The binder covers a surface of natural cytotoxicity triggering receptor 3 made of strands, their neighbouring loops and parts of nearby helices. A tryptophan and several small residues lie on this surface, along with glutamines, lysines and an arginine. The binder is a 64-residue minibinder with two helices joined by a loop.

Target sequence: MKWSELLLILAAVRGSLSQNIEVSQIPEVNAIEGSTANLECSYNLSNLDLPAGWYKWYRHVLQGTNIFKSDDFKDRITKESRKDFLKKRSASIQLHRVTVTDTGMYFCEVEFSGQEQIKGHGKGTFLYVTVKPPSDQLTSSGA

Starting binder sequence: SLLKTLIALQKILDLIKLLRNYRKFLSMKSNFEGEEFPEIAGDFQKLIKKEALEVVKEIKKALQ

At the start, the binder's Phe25, Met28, Phe32 and Ile40 gather around the target's Trp54. The first helix also runs past target Gly114 to Gln117, while acidic residues on the second pair with target Lys79 and Arg82. All structures and binding effects here, however plausible, are computed and not measured.

N21S has a predicted consequence for complex formation: a loss. Asn21, on the binder's first helix, hydrogen bonds to the backbone of target Gly114. Serine keeps that bond and adds one to target Gln117, but binder Leu18 loses contact with target Gln115. The lost packing may outweigh the extra bond, and the starting design stays in place.

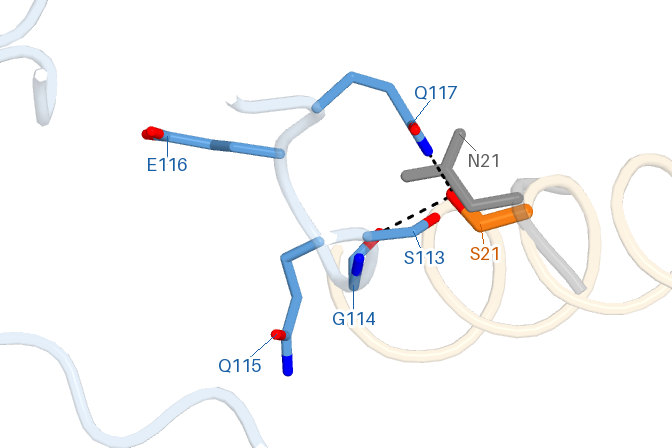
N21S beside target Ser113 to Gln117, with the old side chain in gray, the new one in orange and target residues in blue. In every panel, a dashed line is a polar contact in that particular model; a bond that most other predictions lack is treated as absent in the text.

Scoring F32Y suggests poorer binding to the target. In the binder's loop, either ring rests against target Trp54, so the contacts do not explain the difference. The added hydroxyl may be awkward to accommodate there. Phe32 stays.

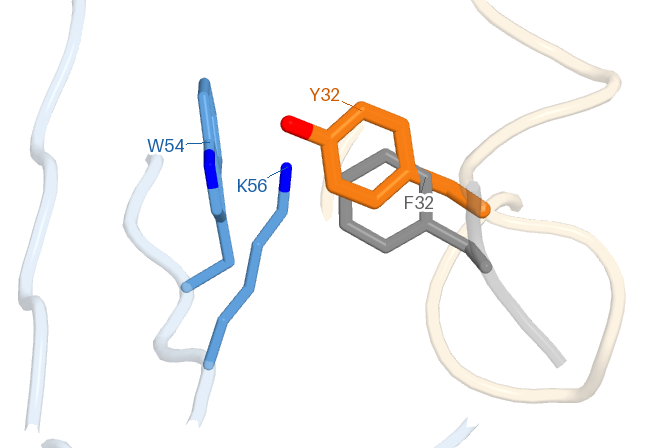
F32Y with target Trp54 and Lys56.

For N31D, the predicted call is better. Asn31, at the end of the binder's first helix, only grazes target Lys56 and Lys69. Aspartate has nearly the same shape but carries a negative charge, and it settles against Lys56 in a salt bridge, the likely source of the gain. This becomes the best design so far.

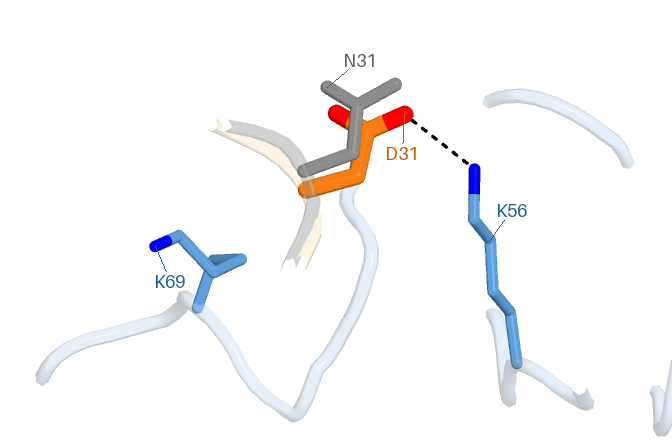
N31D with target Lys56 and Lys69.

With F44I in place, the binder is predicted to bind far more loosely. On the second helix, isoleucine meets target Ala52 and Ser113, as Phe44 does, but the surroundings shift. Binder Lys24 loses a hydrogen bond to target Gln117, and binder Glu39 and Ile40 lose packing, despite new contacts elsewhere with target Gln115 and Ala52. A branched side chain may seat the helices differently from a flat ring. The substitution is dropped.

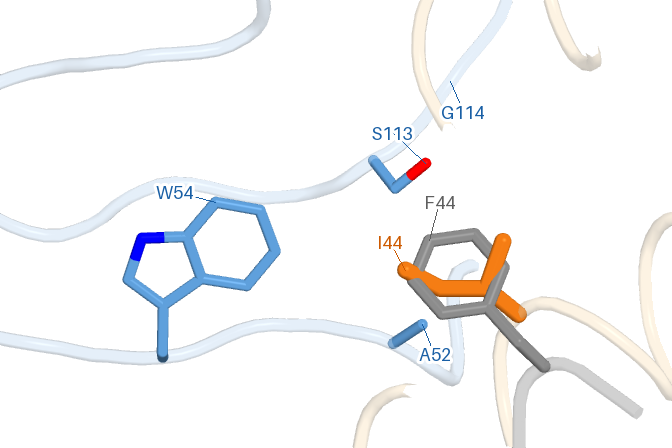
F44I with target Ala52, Trp54, Ser113 and Gly114.

The modelled interaction between the target and the I59V variant is essentially unaffected. Neither side chain, near the end of the binder's second helix, makes lasting contact with the target. Binder Asp43 gains a contact with target Ala52, to no evident benefit, and Ile59 is retained.

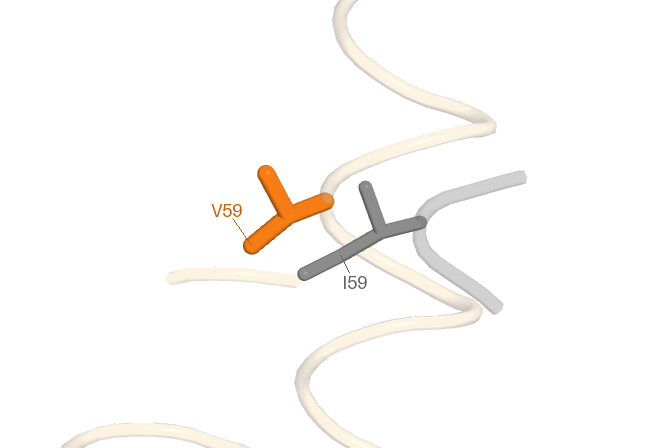
I59V, with no target residue close enough to be drawn.

Should L18E be adopted, the target is expected to be held far more weakly. Leu18, on the binder's first helix, lies against target Gly114 and Gln115, and glutamate does the same. The probable cost is partly burying a charge, which must shed water and gains no salt bridge in return. Leu18 stays.

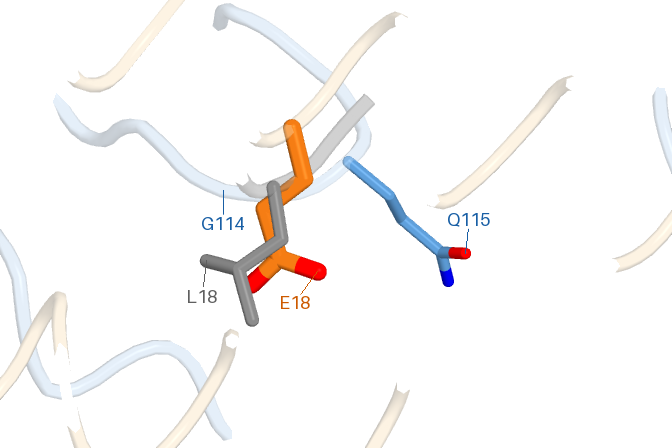
L18E with target Gly114 and Gln115.

E36D makes no real difference to predicted complex formation. The shorter acid on the binder's second helix keeps the salt bridge to target Lys79, which suggests that either length can serve in this setting. The best design so far keeps Glu36.

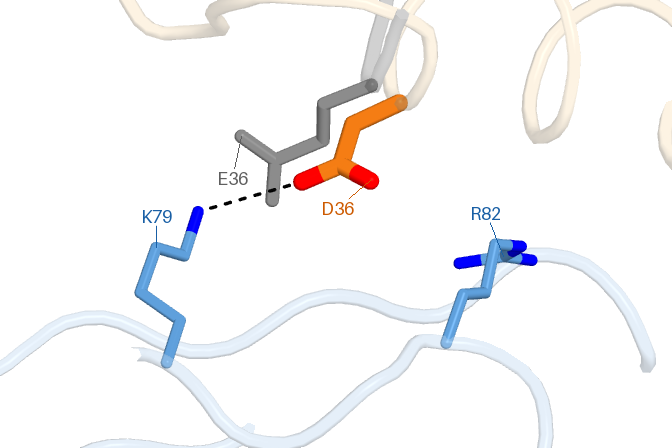
E36D with target Lys79 and Arg82.

Scoring L47A suggests better binding to the target. Alanine, on the binder's second helix, still touches target Pro51 as leucine does. Binder Asp14 and Lys17 now reach target Gln115, while binder Ile40 leaves target Ala52. Removing bulk may let the first helix settle closer. L47A is carried forward with N31D.

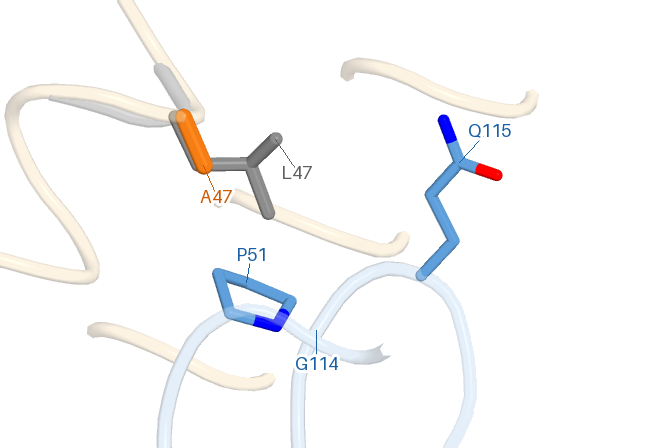
L47A with target Pro51, Gly114 and Gln115.

For F32Y with E36D, the computed call is worse. The binder's loop tyrosine keeps the contact with target Trp54, adds a hydrogen bond to it and leans on target Lys56. However, binder Asp31 loses its salt bridge to Lys56, and Asp36 no longer holds target Lys79. The result agrees with that of F32Y alone, though either substitution could contribute here. Neither is kept.

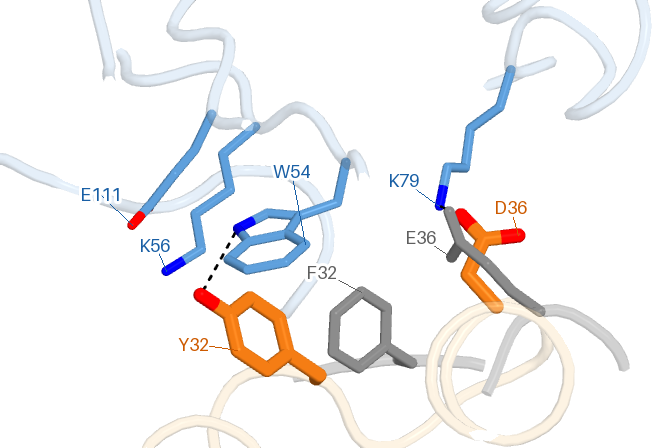
F32Y and E36D with target Trp54, Lys56, Lys79 and Glu111.

Once T5I and S27K are introduced, the binder is predicted to bind much as before. Both positions are on its first helix, and neither engages the target consistently before or after. The added hydrophobic surface and charge apparently find no partner, and the pair is set aside.

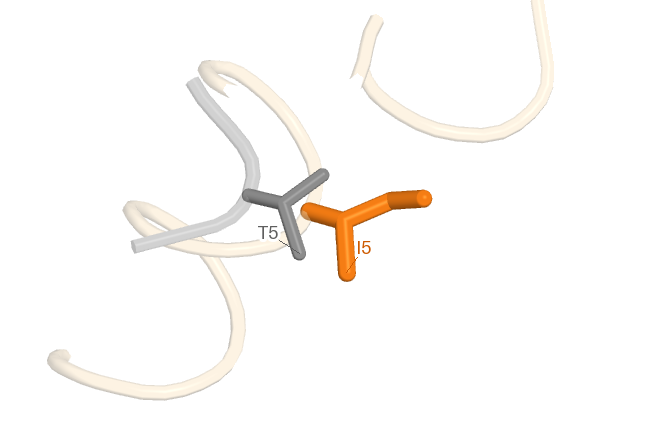
T5I, with no target residue near enough to show.

The predicted interaction between the target and the F44V variant suffers badly. Valine keeps the contact with target Ala52 but trades Ser113 for Pro51. Binder Lys24 lets go of target Gln117, and binder Asp14 of target Gln115, while new contacts with target Trp3 and Ala52 fail to compensate. Like isoleucine, valine seems unable to fill the ring's place, so Phe44 remains.

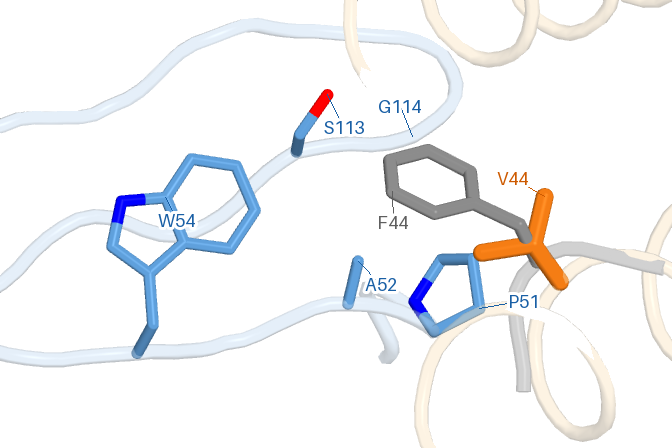
F44V with target Pro51, Ala52, Trp54, Ser113 and Gly114.

Should D31E and E51R be adopted, the target is expected to be held about equally tightly. Binder Glu31 preserves the salt bridge to target Lys56, though without aspartate's close packing. On the binder's second helix, Arg51 turns a glancing contact with target Gln115 into a hydrogen bond. The effects may be small or may cancel, and neither substitution is carried forward.

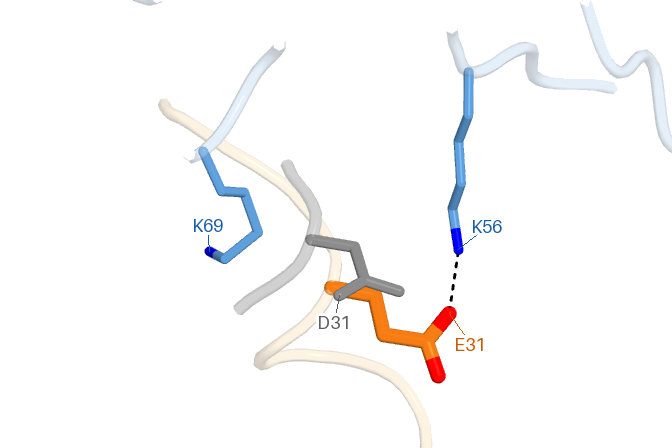
D31E with target Lys56 and Lys69.

F44I, now in a binder carrying Ala47, brings a predicted loss in complex formation. Isoleucine touches target Ala52 but not Ser113, and binder Asn21 and Lys24 both lose contact with target Gln117. Each replacement of Phe44 has cost the Lys24 hydrogen bond, suggesting that this ring on the second helix helps position the first. Phe44 is kept.

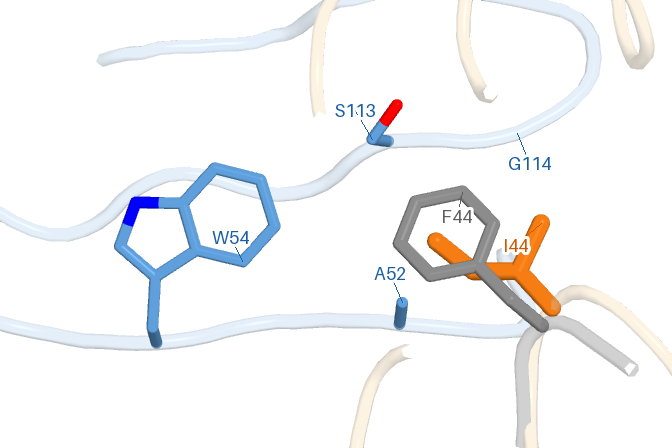
F44I in the Ala47 binder, with target Ala52, Trp54, Ser113 and Gly114.

Once N21K and E51T are introduced, the modelled binder holds the target more loosely. Its Lys21 lies along target Gly114, Glu116 and Gln117 but lacks asparagine's backbone hydrogen bond, and its Lys24 loses packing against Gln117. Binder Thr51 gives up a faint contact with target Gln115. The missing hydrogen bond is a plausible cause, though this design does not isolate it. Both substitutions are dropped.

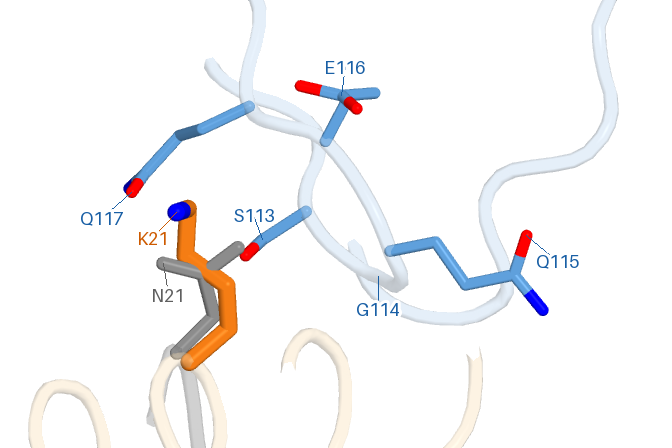
N21K beside target Ser113 to Gln117.

For E33S with D43R, the predicted call is better. In the binder's loop, Ser33 gives up a marginal contact with target Lys69. On its second helix, Arg43 rests on target Pro51 and puts a positive charge near target Arg82, where Asp43 makes a salt bridge. That looks unfavorable, but other pairings appear: binder Glu39 bridges to Arg82, binder Glu36 lies against it, and binder Asp31 bridges to Lys69, which releases the backbone of binder Ser30. This exchange of partners may explain the gain, though neither substitution can take sole credit. Both join the best design so far.

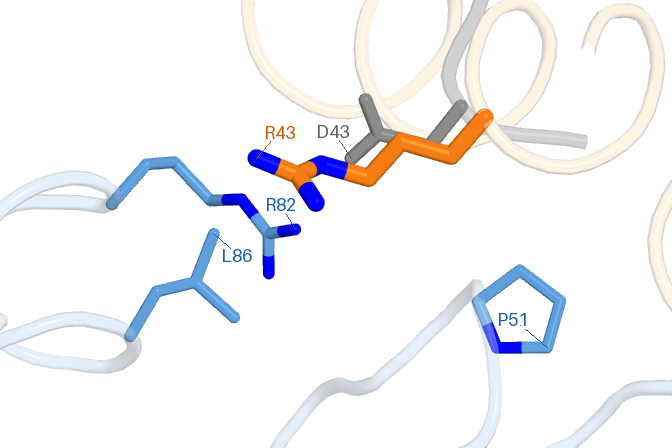
D43R with target Pro51, Arg82 and Leu86.

With K17H and F25M in its first helix, the binder is predicted to bind more loosely. His17 still touches target Gln115 but lacks lysine's salt bridge to target Glu116. Binder Met25 maintains contact with target Trp54, yet binder Phe44 loses it. Either loss could matter, and a new hydrogen bond from binder Arg43 to the backbone of target Pro51 does not offset them. The pair is not kept.

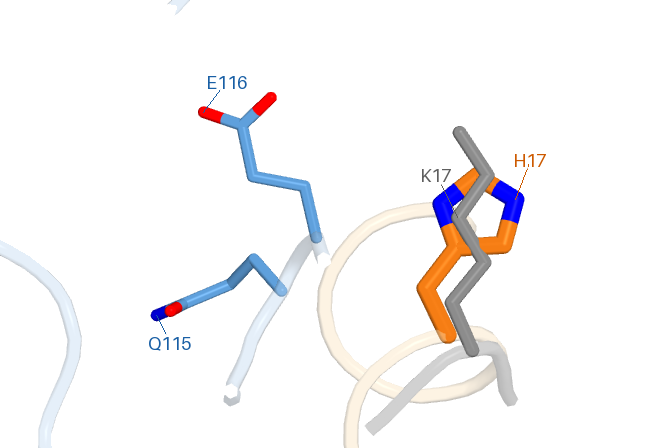
K17H with target Gln115 and Glu116.

The computed interaction between the target and the F25Q variant suffers severely. Binder Phe25 normally sits against target Trp54, and a polar amide is probably a poor replacement for that aromatic surface. The variant cannot be placed reliably on the target, so its contacts are unknown. Phe25 stays.

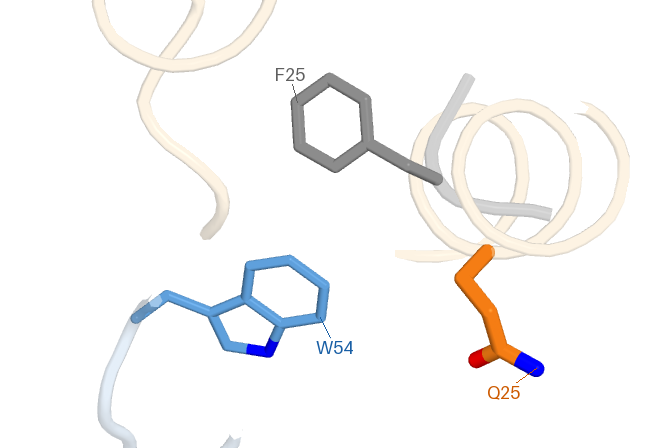
F25Q laid onto the earlier design's pose, with target Trp54.

Should L18H and R43M be adopted, the target is expected to be held more weakly. Binder His18 reaches target Pro51 and Gln115 as well as Gly114, while binder Met43 keeps the Pro51 contact and removes the like charge near target Arg82. These contacts do not explain the decline. Together with L18E, the result hints that binder position 18 dislikes polar groups, but R43M may also contribute. Neither is retained.

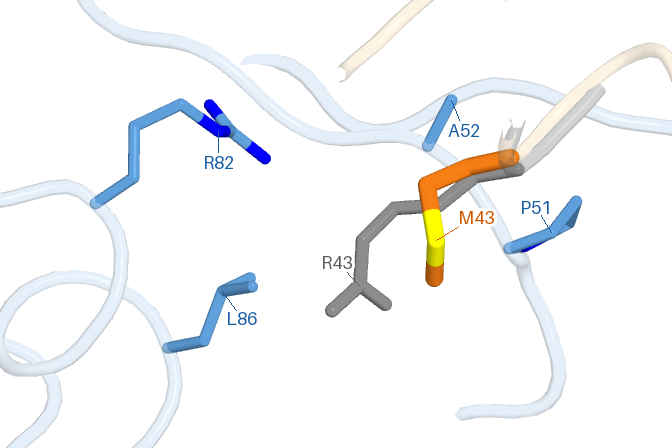
R43M with target Pro51, Ala52, Arg82 and Leu86.

The predicted consequence of S30Y for complex formation is a large loss. Near the end of the binder's first helix, serine and tyrosine alike only brush target Lys69. However, binder Asp31 loses its salt bridge to that lysine, and binder Glu36 its contact with target Arg82. The bulky ring may disturb how this end of the binder sits, and Ser30 is kept.

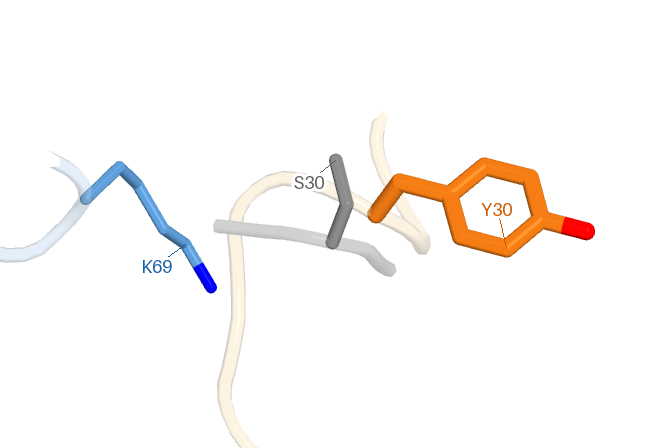
S30Y with target Lys69.

The best design overall carries N31D, E33S, D43R and L47A. It is predicted to bind far better than the starting design, and its interface is modelled with confidence.

Final binder sequence: SLLKTLIALQKILDLIKLLRNYRKFLSMKSDFSGEEFPEIAGRFQKAIKKEALEVVKEIKKALQ

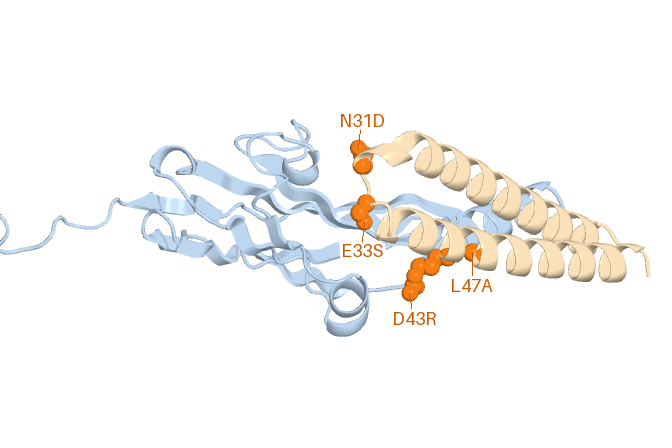
The final complex, with the target in pale blue, the binder in pale orange and side chains that differ from the start as orange spheres.

The predictions favor a binder that surrounds target Trp54 with nonpolar side chains, here Phe25, Met28, Phe32, Ile40 and Phe44. Along target Gly114 to Gln117, they favor the binder's leucine at 18 and asparagine at 21, with Lys17 and Lys24 supplying further polar contacts. Binder position 31 wants an acid facing target Lys56 and Lys69, and position 47 a small side chain beside target Pro51. Acids at binder positions 36 and 39 pair with target Lys79 and Arg82, while binder Ser33 and Arg43 are supported only as a combination.

On the binder, the predictions argue against smaller branched residues at 44, a polar replacement at 25, a negative charge at 18, and tyrosine at 30 or 32. Substitutions at 5, 27 and 59, which make no lasting contact with the target, offer no predicted gain.